User: The target is an alphaproteobacterial protein with an alkaline proteinase inhibitor/outer membrane lipoprotein Omp19 domain: MPVAEQEEFVMPSGNIGCIFTPAGGTATYQPEDGGPELSCDIIAPRYVRATLGRSGVAMINREVRDPSCCSAAPVLEYGATWSGGPFSCISERTGLSCRRDDGHAFVLSRGRISAD

The starting binder is a nanobody: QVQLQESGGGLVQAGGSLRLSCAASGSDIDLISGGWYRQAPGKQRELVAHSGPFGGTDYADSVKGRFTISRDNAKNTVYLQMNSLKPEDTAVYYCNAKLVDTDDDSDDYWGQGTQVTVSS

This is the structural model for those sequences.
């Protein structure tokens, strides 16, 4: 039986990194809503975490207490896309845009943070 | 325009300490990662210490336990605390930093170097 694992990637700048958790979680991490979950951190200008869960709007946490992410993760080069479960992301010089297949989304860049 | 300015080098006796600073100047930029390299005469430039975007640090084996890299995000500044200095630490020390603008676009920058001389 394959072991469910998280998937990580970072933007080329290193300012933004993401962790995808499949539905049902992993041996070491269980999303509160049961997954799947896409969680992306941006470092500058202030540390912020944007999360898309199983359903509902993207959540923005501006008071992350344990900021850790994405050491040694592969780079999602500008112009490339990533997909996992119901989520997809587009890497661009203007920032990272991620969405769930029902249309809820977030955008992260140094100059713009948005979620709906 | 963005510039990196090193300071804190000089002459010190073996066993002593120095603290190097590298301050980034410029508007609408933030320091994402940074590090220190050194080059002794006749040698290739080598990594001394690096502070990654999400807090990871990496050190050359020859300085582990003696040197500590740190950052002050509010000042866009990278520091290298150098303790228990040895004559073989004598070199020009260069700061390298990655800085991000208002989007996600980033570049690497280098300082002009600061001399560290450790006498026996």
């Amino acid at each position: 039986m394959p072991v469910a694992e998280q998937e990580e990637f970072v933007m080329p700048s290193g300012n933004i990194g993401c962790i995808f958790t499949p539905a049902g979680g992993t041996a070491t991490y269980q999303p509160e809503d049961g997954g799947p979950e896409l969680s992306c951190d941006i470092i500058a200008p202030r540390y912020v975490r944007a999360t898309l869960g199983r359903s509902g709007v993207a959540m923005i946490n501006r008071e992350v207490r344990d900021p850790s992410c994405c050491s040694a993760a592969p780079v999602l080069e500008y112009g490339a896309t990533w997909s996992g479960g119901p989520f997809s992301c587009i890497s661009e010089r203007t920032g990272l845009s991620c969405r769930r297949d029902d249309g809820h989304a977030f955008v992260l860049s140094r100059g713009r943070i948005s979620a709906d | 325009q963005v510039q990196l300015q090193e300071s804190g080098g000089g002459l010190v006796q073996a066993g002593g300490s120095l603290r190097l600073s590298c301050a980034a100047s410029g508007s609408d930029i933030d320091l994402i990662s940074g590090g220190w390299y050194r080059q002794a005469p006749g040698k290739q430039r080598e990594l001394v210490a690096h502070s990654g975007p999400f807090g990871g640090t990496d050190y050359a084996d020859s300085v582990k336990g003696r040197f500590t890299i740190s950052r002050d995000n509010a000042k866009n500044t990278v520091y290298l605390q150098m303790n228990s200095l040895k004559p073989e630490d004598t070199a020009v020390y260069y700061c390298n930093a990655k800085l991000v603008d208002t989007d996600d676009d980033s570049d690497d920058y280098w300082g002009q170097g600061t001399q560290v001389t450790v006498s026996s």

Where do they meet?

Advisor: The site is mostly loops. The binder's Phe54, in CDR2, lies against target Gly17, Ile43, Tyr47, Cys69 and Cys70. Binder Ile32 and Pro53 rest on the target's Ser13–Asn15 loop. In CDR1, Asp30 forms a salt bridge with target Arg110. In CDR3, Asp104 hydrogen-bonds to target Ser13 and Tyr78, and Asp105 pairs with target Arg93.

Numbering is sequential along each chain, with no antibody scheme. All structures and outcomes here are computed, and none has been measured in an experiment.

User: Each variant builds on the best design so far. What does I32Y/V100H/D105Q do to the starting binder?

Advisor: It ranks worse, and has no reliable pose. Tyrosine and histidine add bulk near target Asn15, while glutamine removes the charge that pairs with target Arg93. Crowding or the lost charge could be responsible, but the mutations cannot be separated.

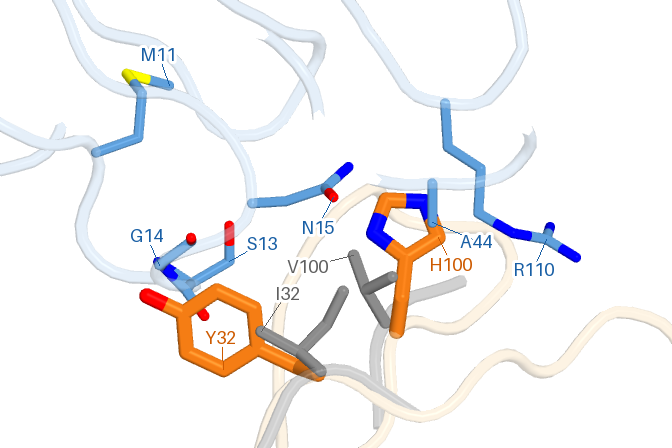
V100H and I32Y on the earlier pose near target Ser13, Asn15 and Arg110, with old side chains gray, new ones orange and target residues blue. In every panel, a dashed line is a polar contact in that particular model; the text goes by what most predictions agree on, which may be fewer bonds.

User: What about K98Q/D104S/D105W?

Advisor: This also ranks worse, with its placement uncertain. In the starting binder, Lys98 touches target Ser13, and the aspartates engage target Ser13, Tyr78 and Arg93. A shorter serine and an uncharged tryptophan may fail to sustain that polar network.

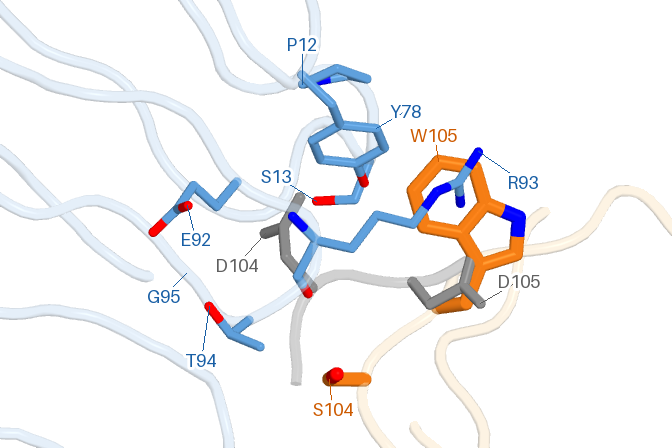
D104S and D105W on the earlier pose, beside target Ser13, Tyr78 and Arg93.

User: And P53L alone?

Advisor: Leucine ranks worse. Binder Pro53 sits against target Gly14, where a longer, branched side chain may not fit. No dependable pose emerges to confirm that.

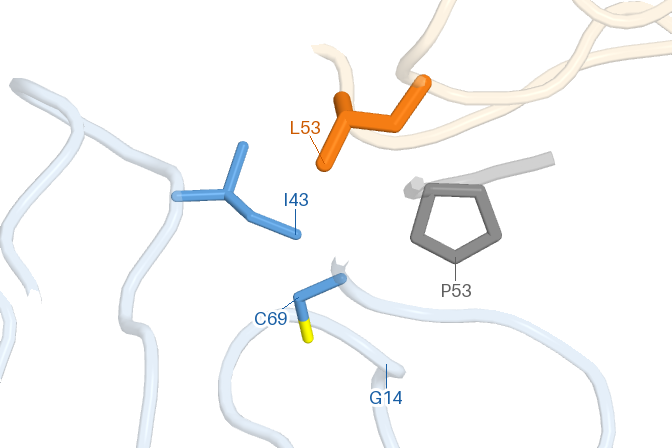
P53L near target Gly14, Ile43 and Cys69.

User: How does I32L/F54L/T102I fare?

Advisor: It ranks worse, and its contacts are unresolved. It reshapes the side chain on target Gly14 and Asn15, removes the ring beside target Ile43 and Tyr47, and changes a residue whose backbone bonds to target Gly111. Losing the ring's broad surface is one plausible cause.

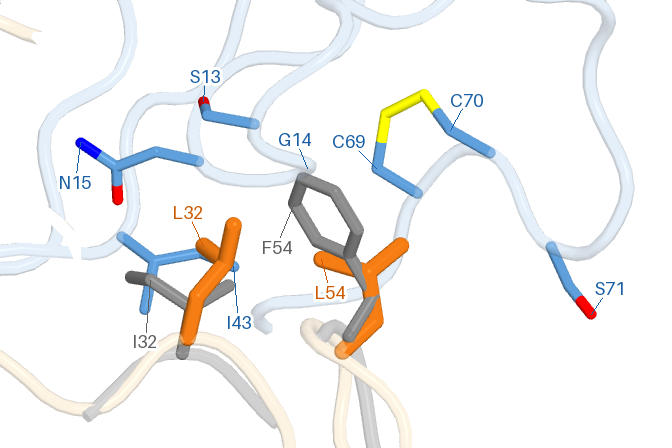
F54L and I32L on the earlier pose, with target Gly14, Asn15, Ile43 and Cys69.

User: What happens with I32S?

Advisor: The variant ranks worse and cannot be placed with confidence. Serine is small and polar, so it probably cannot cover target Gly14 and Asn15 as isoleucine does.

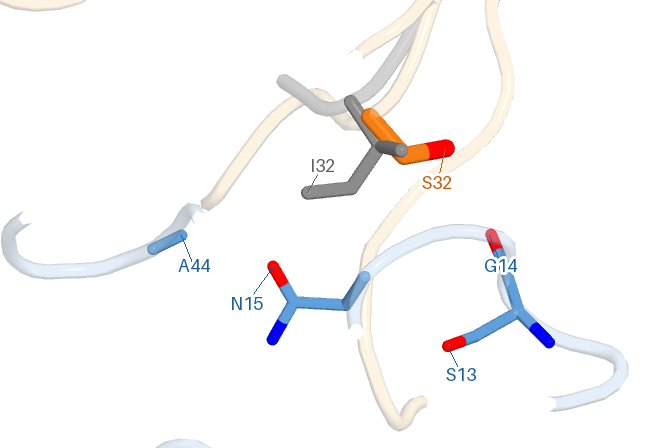
I32S on the earlier pose, next to target Gly14, Asn15 and Ala44.

User: And I29V/T102I/D105E?

Advisor: This ranks better, and all three mutations carry forward. Binder Val29 only grazes target Arg110, as isoleucine does. Ile102 gives up the backbone bond to target Gly111, while the longer Glu105 keeps the salt bridge with target Arg93.

Elsewhere, binder Asp30, Ile32 and Phe54 gain packing against target Pro45, Ile43 and Asp41, respectively. Binder Pro53 eases off target Gly14, and Asp103 loses its contacts with target Thr94 and Arg110. The interface appears to resettle, and no single mutation can take the credit.

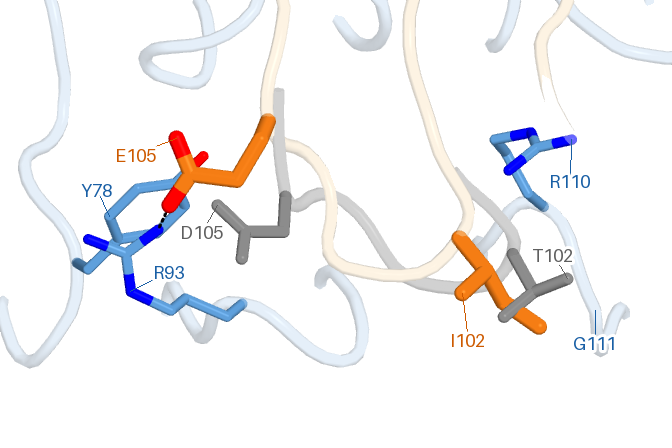
D105E and T102I with target Tyr78, Arg93, Arg110 and Gly111.

User: On that design, what does I32V do?

Advisor: It ranks far worse, leaving no trustworthy pose. Binder Ile32 now touches target Asn15 and Ile43, and valine, one carbon smaller, may fall short of them in this setting.

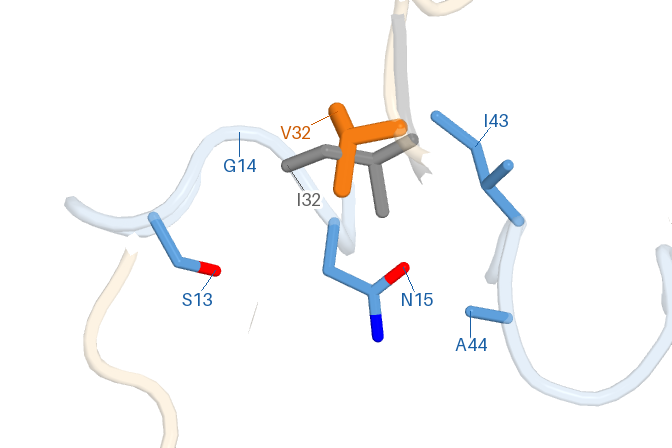
I32V near target Gly14, Asn15 and Ile43.

User: What about P53Y?

Advisor: Tyrosine ranks worse. The proline only brushes target Gly14, Ile43 and Tyr47, but light contact need not mean room for an aromatic ring. Crowding is an inference, since the pose is uncertain.

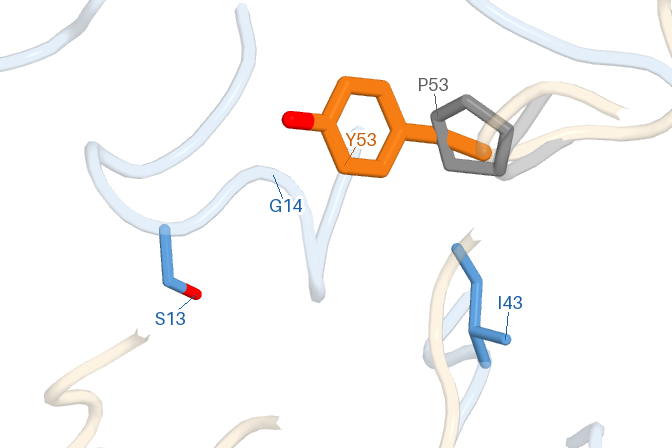
P53Y beside target Ser13, Gly14 and Ile43.

User: And P53W/D104T/E105H?

Advisor: That combination ranks far worse, with no clear placement. Tryptophan brings still more bulk, threonine replaces the carboxylate that bonds to target Ser13 and Tyr78, and histidine cannot supply a negative charge for target Arg93. Any of these could contribute.

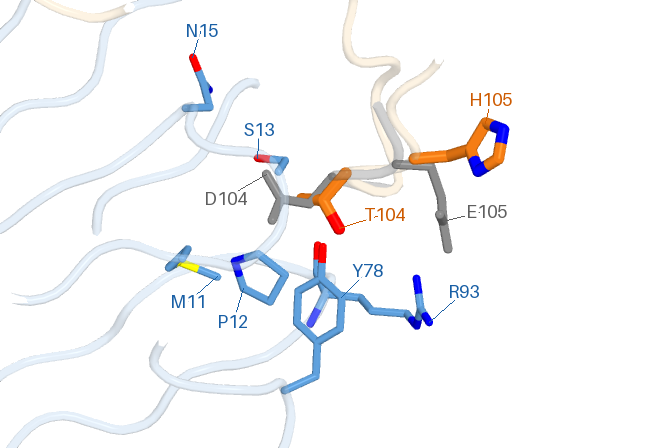
D104T and E105H on the earlier pose, with target Ser13, Tyr78 and Arg93.

User: How does L31N compare?

Advisor: It ranks far worse and lacks a reliable pose. Binder Leu31 only skims target Ile43 and Ala44, so its contacts do not explain the drop. The leucine may instead help shape CDR1.

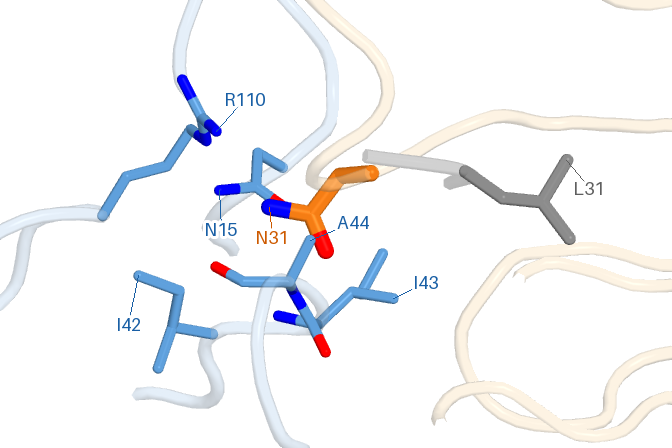
L31N on the earlier pose, near target Ile43, Ala44 and Arg110.

User: What about I32N?

Advisor: Asparagine ranks far worse. It puts a polar amide where isoleucine lays hydrocarbon against target Asn15 and Ile43. Burying an amide without suitable partners is costly, a possible explanation that the uncertain pose cannot settle.

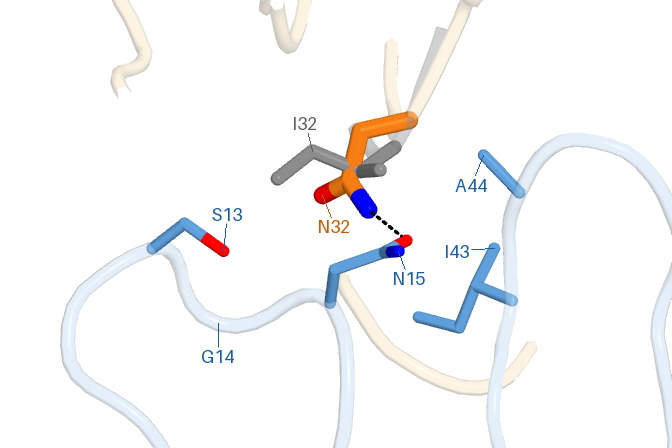
I32N with target Asn15, Ile43 and Ala44.

User: And P53G?

Advisor: Glycine ranks better, giving a new best design so far. It stays in faint contact with target Ile43 and Tyr47, no longer brushes target Gly14, and adds no interaction. The contacts do not explain the gain, though removing proline's ring may give CDR2 room or freedom next to Phe54.

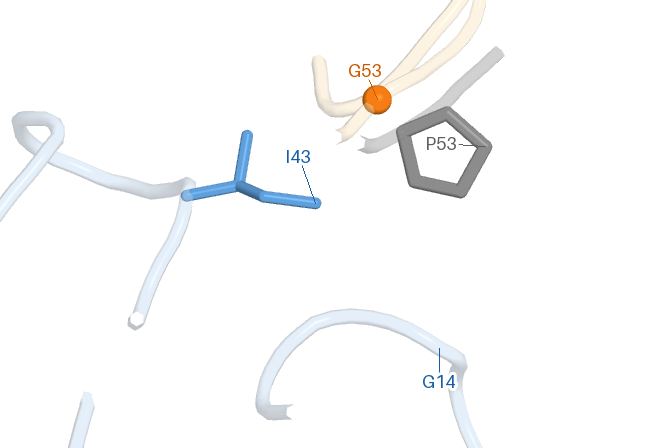
P53G beside target Gly14 and Ile43.

User: What does I32H do from there?

Advisor: It ranks far worse, and no convincing pose appears. Histidine's flat, polar ring is probably a poor substitute for isoleucine against target Asn15 and Ile43.

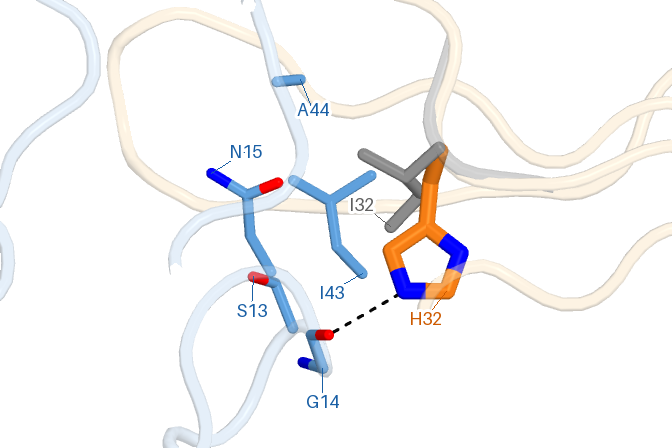
I32H near target Ser13, Asn15 and Ile43.

User: How about S106D?

Advisor: This variant ranks far worse. Binder Ser106 hydrogen-bonds to the backbone of target Ser13, while aspartate keeps the touch but loses the bond. Binder Asp104 also loses a hydrogen bond to target Tyr78, and Ile32 leaves target Ile43. New packing of binder Phe54 on target Asn15 and Glu105 on target Arg93 does not compensate. Another carboxylate so near Asp104 may disturb its network.

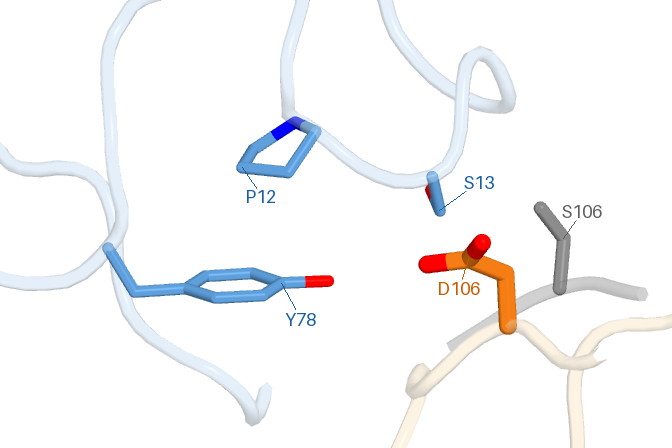
S106D with target Pro12, Ser13 and Tyr78.

User: And D101F?

Advisor: The ranking is essentially unchanged, so Asp101 stays. Either residue bonds to target Arg110 through its own backbone, which may be why such different side chains are tolerated. Binder Asp103 gains contact with target Thr94, while Ser106 loses its bond to target Ser13.

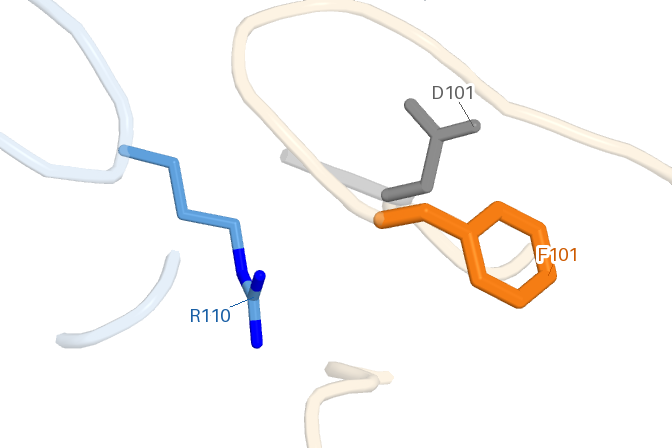
D101F beside target Arg110.

User: What happens with F54I?

Advisor: Isoleucine ranks far worse, with its pose unresolved. The binder's phenyl ring spans target Ile16, Gly17, Asp41, Ile43, Tyr47, Cys69 and Cys70. Isoleucine is hydrophobic too, so this pocket seems to need the ring's reach and flat shape.

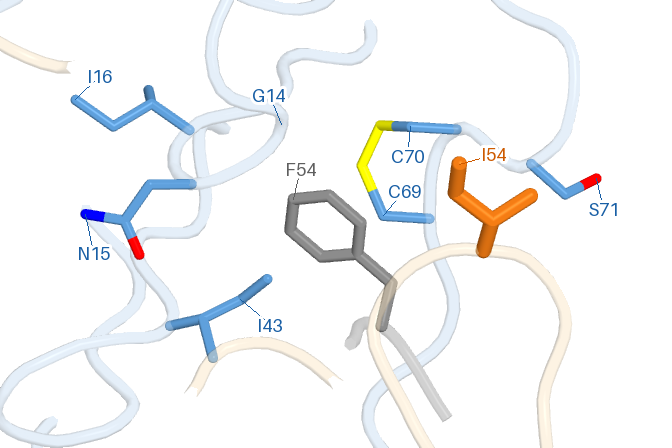
F54I on the earlier pose, among target Ile16, Ile43, Cys69 and Cys70.

User: And D103G?

Advisor: It ranks better and is kept. Binder Asp103 only grazes target Arg93, whereas Gly103 makes a backbone-to-backbone hydrogen bond with target Arg110, restoring one seen in the starting design. Binder Asp30, Ile32 and Phe54 gain packing on target Arg110, Ser13 and Asn15, respectively, although Ser106 loses its bond to target Ser13. Glycine's flexibility probably helps CDR3 settle onto the surface.

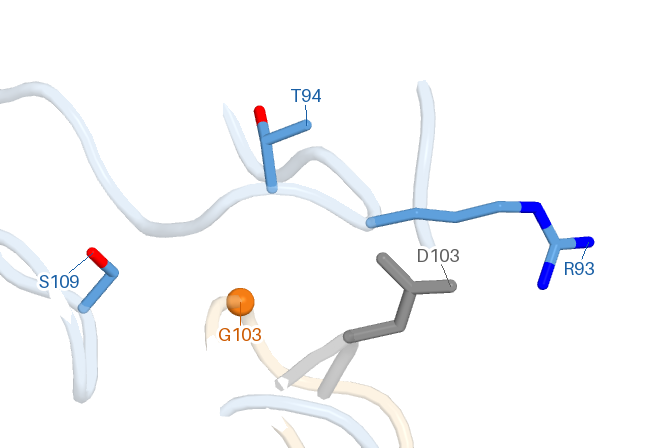
D103G near target Arg93, Thr94 and Ser109.

User: How does G55S/D104Y/S106D fare?

Advisor: It ranks far worse. Binder Tyr104 merely leans on target Arg93, giving up aspartate's hydrogen bonds to target Ser13, Tyr78 and Arg93. Binder Asp106 picks up bonds to target Tyr78 and Arg93, including a salt bridge, and position 55 remains peripheral. Contacts shift around binder Ile32 and Phe54, and Gly103 loses its bond to target Arg110. Losing Asp104 is a likely cost, but S106D also hurts alone, so the blame cannot be assigned.

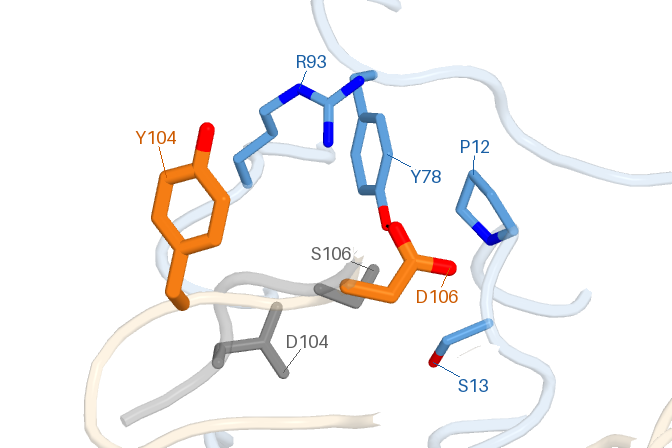
D104Y and S106D with the old binder laid onto the new pose, near target Ser13, Tyr78 and Arg93.

User: What about I32V/G53S/D107E?

Advisor: This ranks better and becomes the best design so far. Binder Ser53 rests on target Gly14 and hydrogen-bonds to its backbone, where glycine only skims target Ile43. Val32 keeps contact with target Asn15 but lets go of target Ser13, and Phe54 loses target Asn15. Binder position 107 has no steady contact before or after.

I32V alone ranks far worse in an earlier design, so its effect seems to depend on its surroundings. The serine's new bond may offset the smaller valine, but no variant isolates that.

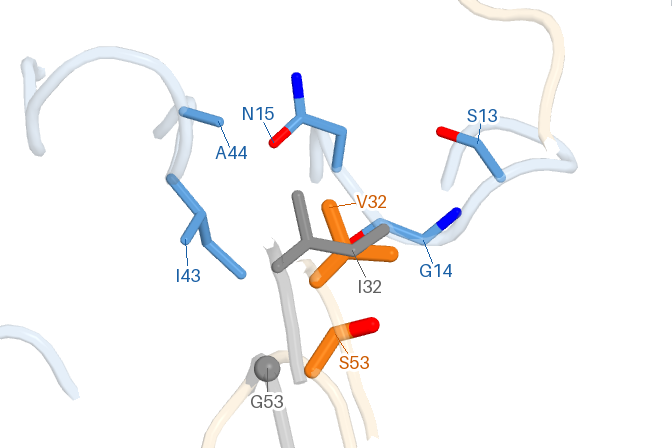
I32V and G53S with target Ser13, Gly14, Asn15 and Ile43.

User: Which design is best overall?

Advisor: That one, which carries I29V/I32V/P53S/T102I/D103G/D105E/D107E relative to the start. It ranks far better than the starting design, and its interface is predicted with confidence. Its sequence is: QVQLQESGGGLVQAGGSLRLSCAASGSDVDLVSGGWYRQAPGKQRELVAHSGSFGGTDYADSVKGRFTISRDNAKNTVYLQMNSLKPEDTAVYYCNAKLVDIGDESEDYWGQGTQVTVSS

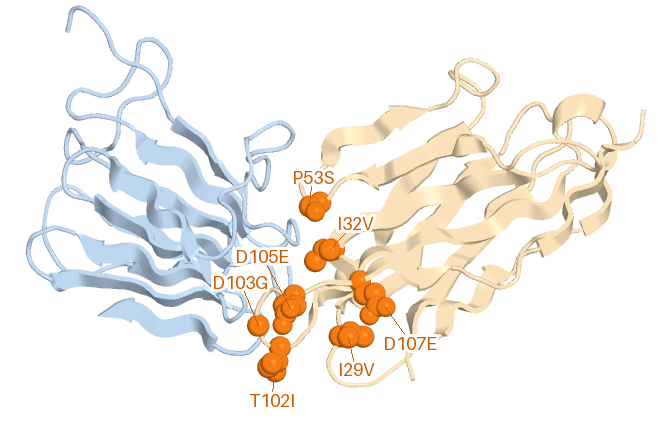
The final complex, with the target pale blue, the binder pale orange and side chains that differ from the start as orange spheres.

User: What does this target want from a binder?

Advisor: The predictions favor an aromatic anchor and a polar one. Binder Phe54 fills the pocket around target Ile43, Tyr47, Cys69 and Cys70. Binder Asp104 bonds to target Ser13 and Tyr78, and every variant replacing it ranks worse, though always with other mutations present. Acidic side chains at binder positions 30 and 105 pair with target Arg110 and Arg93.

The binder's backbone from 100 to 103 follows target Arg110 and Gly111, with glycine favored at 103 and some latitude at 101. Against the target's Ser13–Asn15 loop, the predictions favor a small residue at binder position 53, serine at 106, and isoleucine at 32, or valine in the final combination.

They argue against bulk at binder position 53, polar or aromatic residues at 32, asparagine in place of Leu31, aspartate at 106, and trading the Phe54 ring for an aliphatic side chain.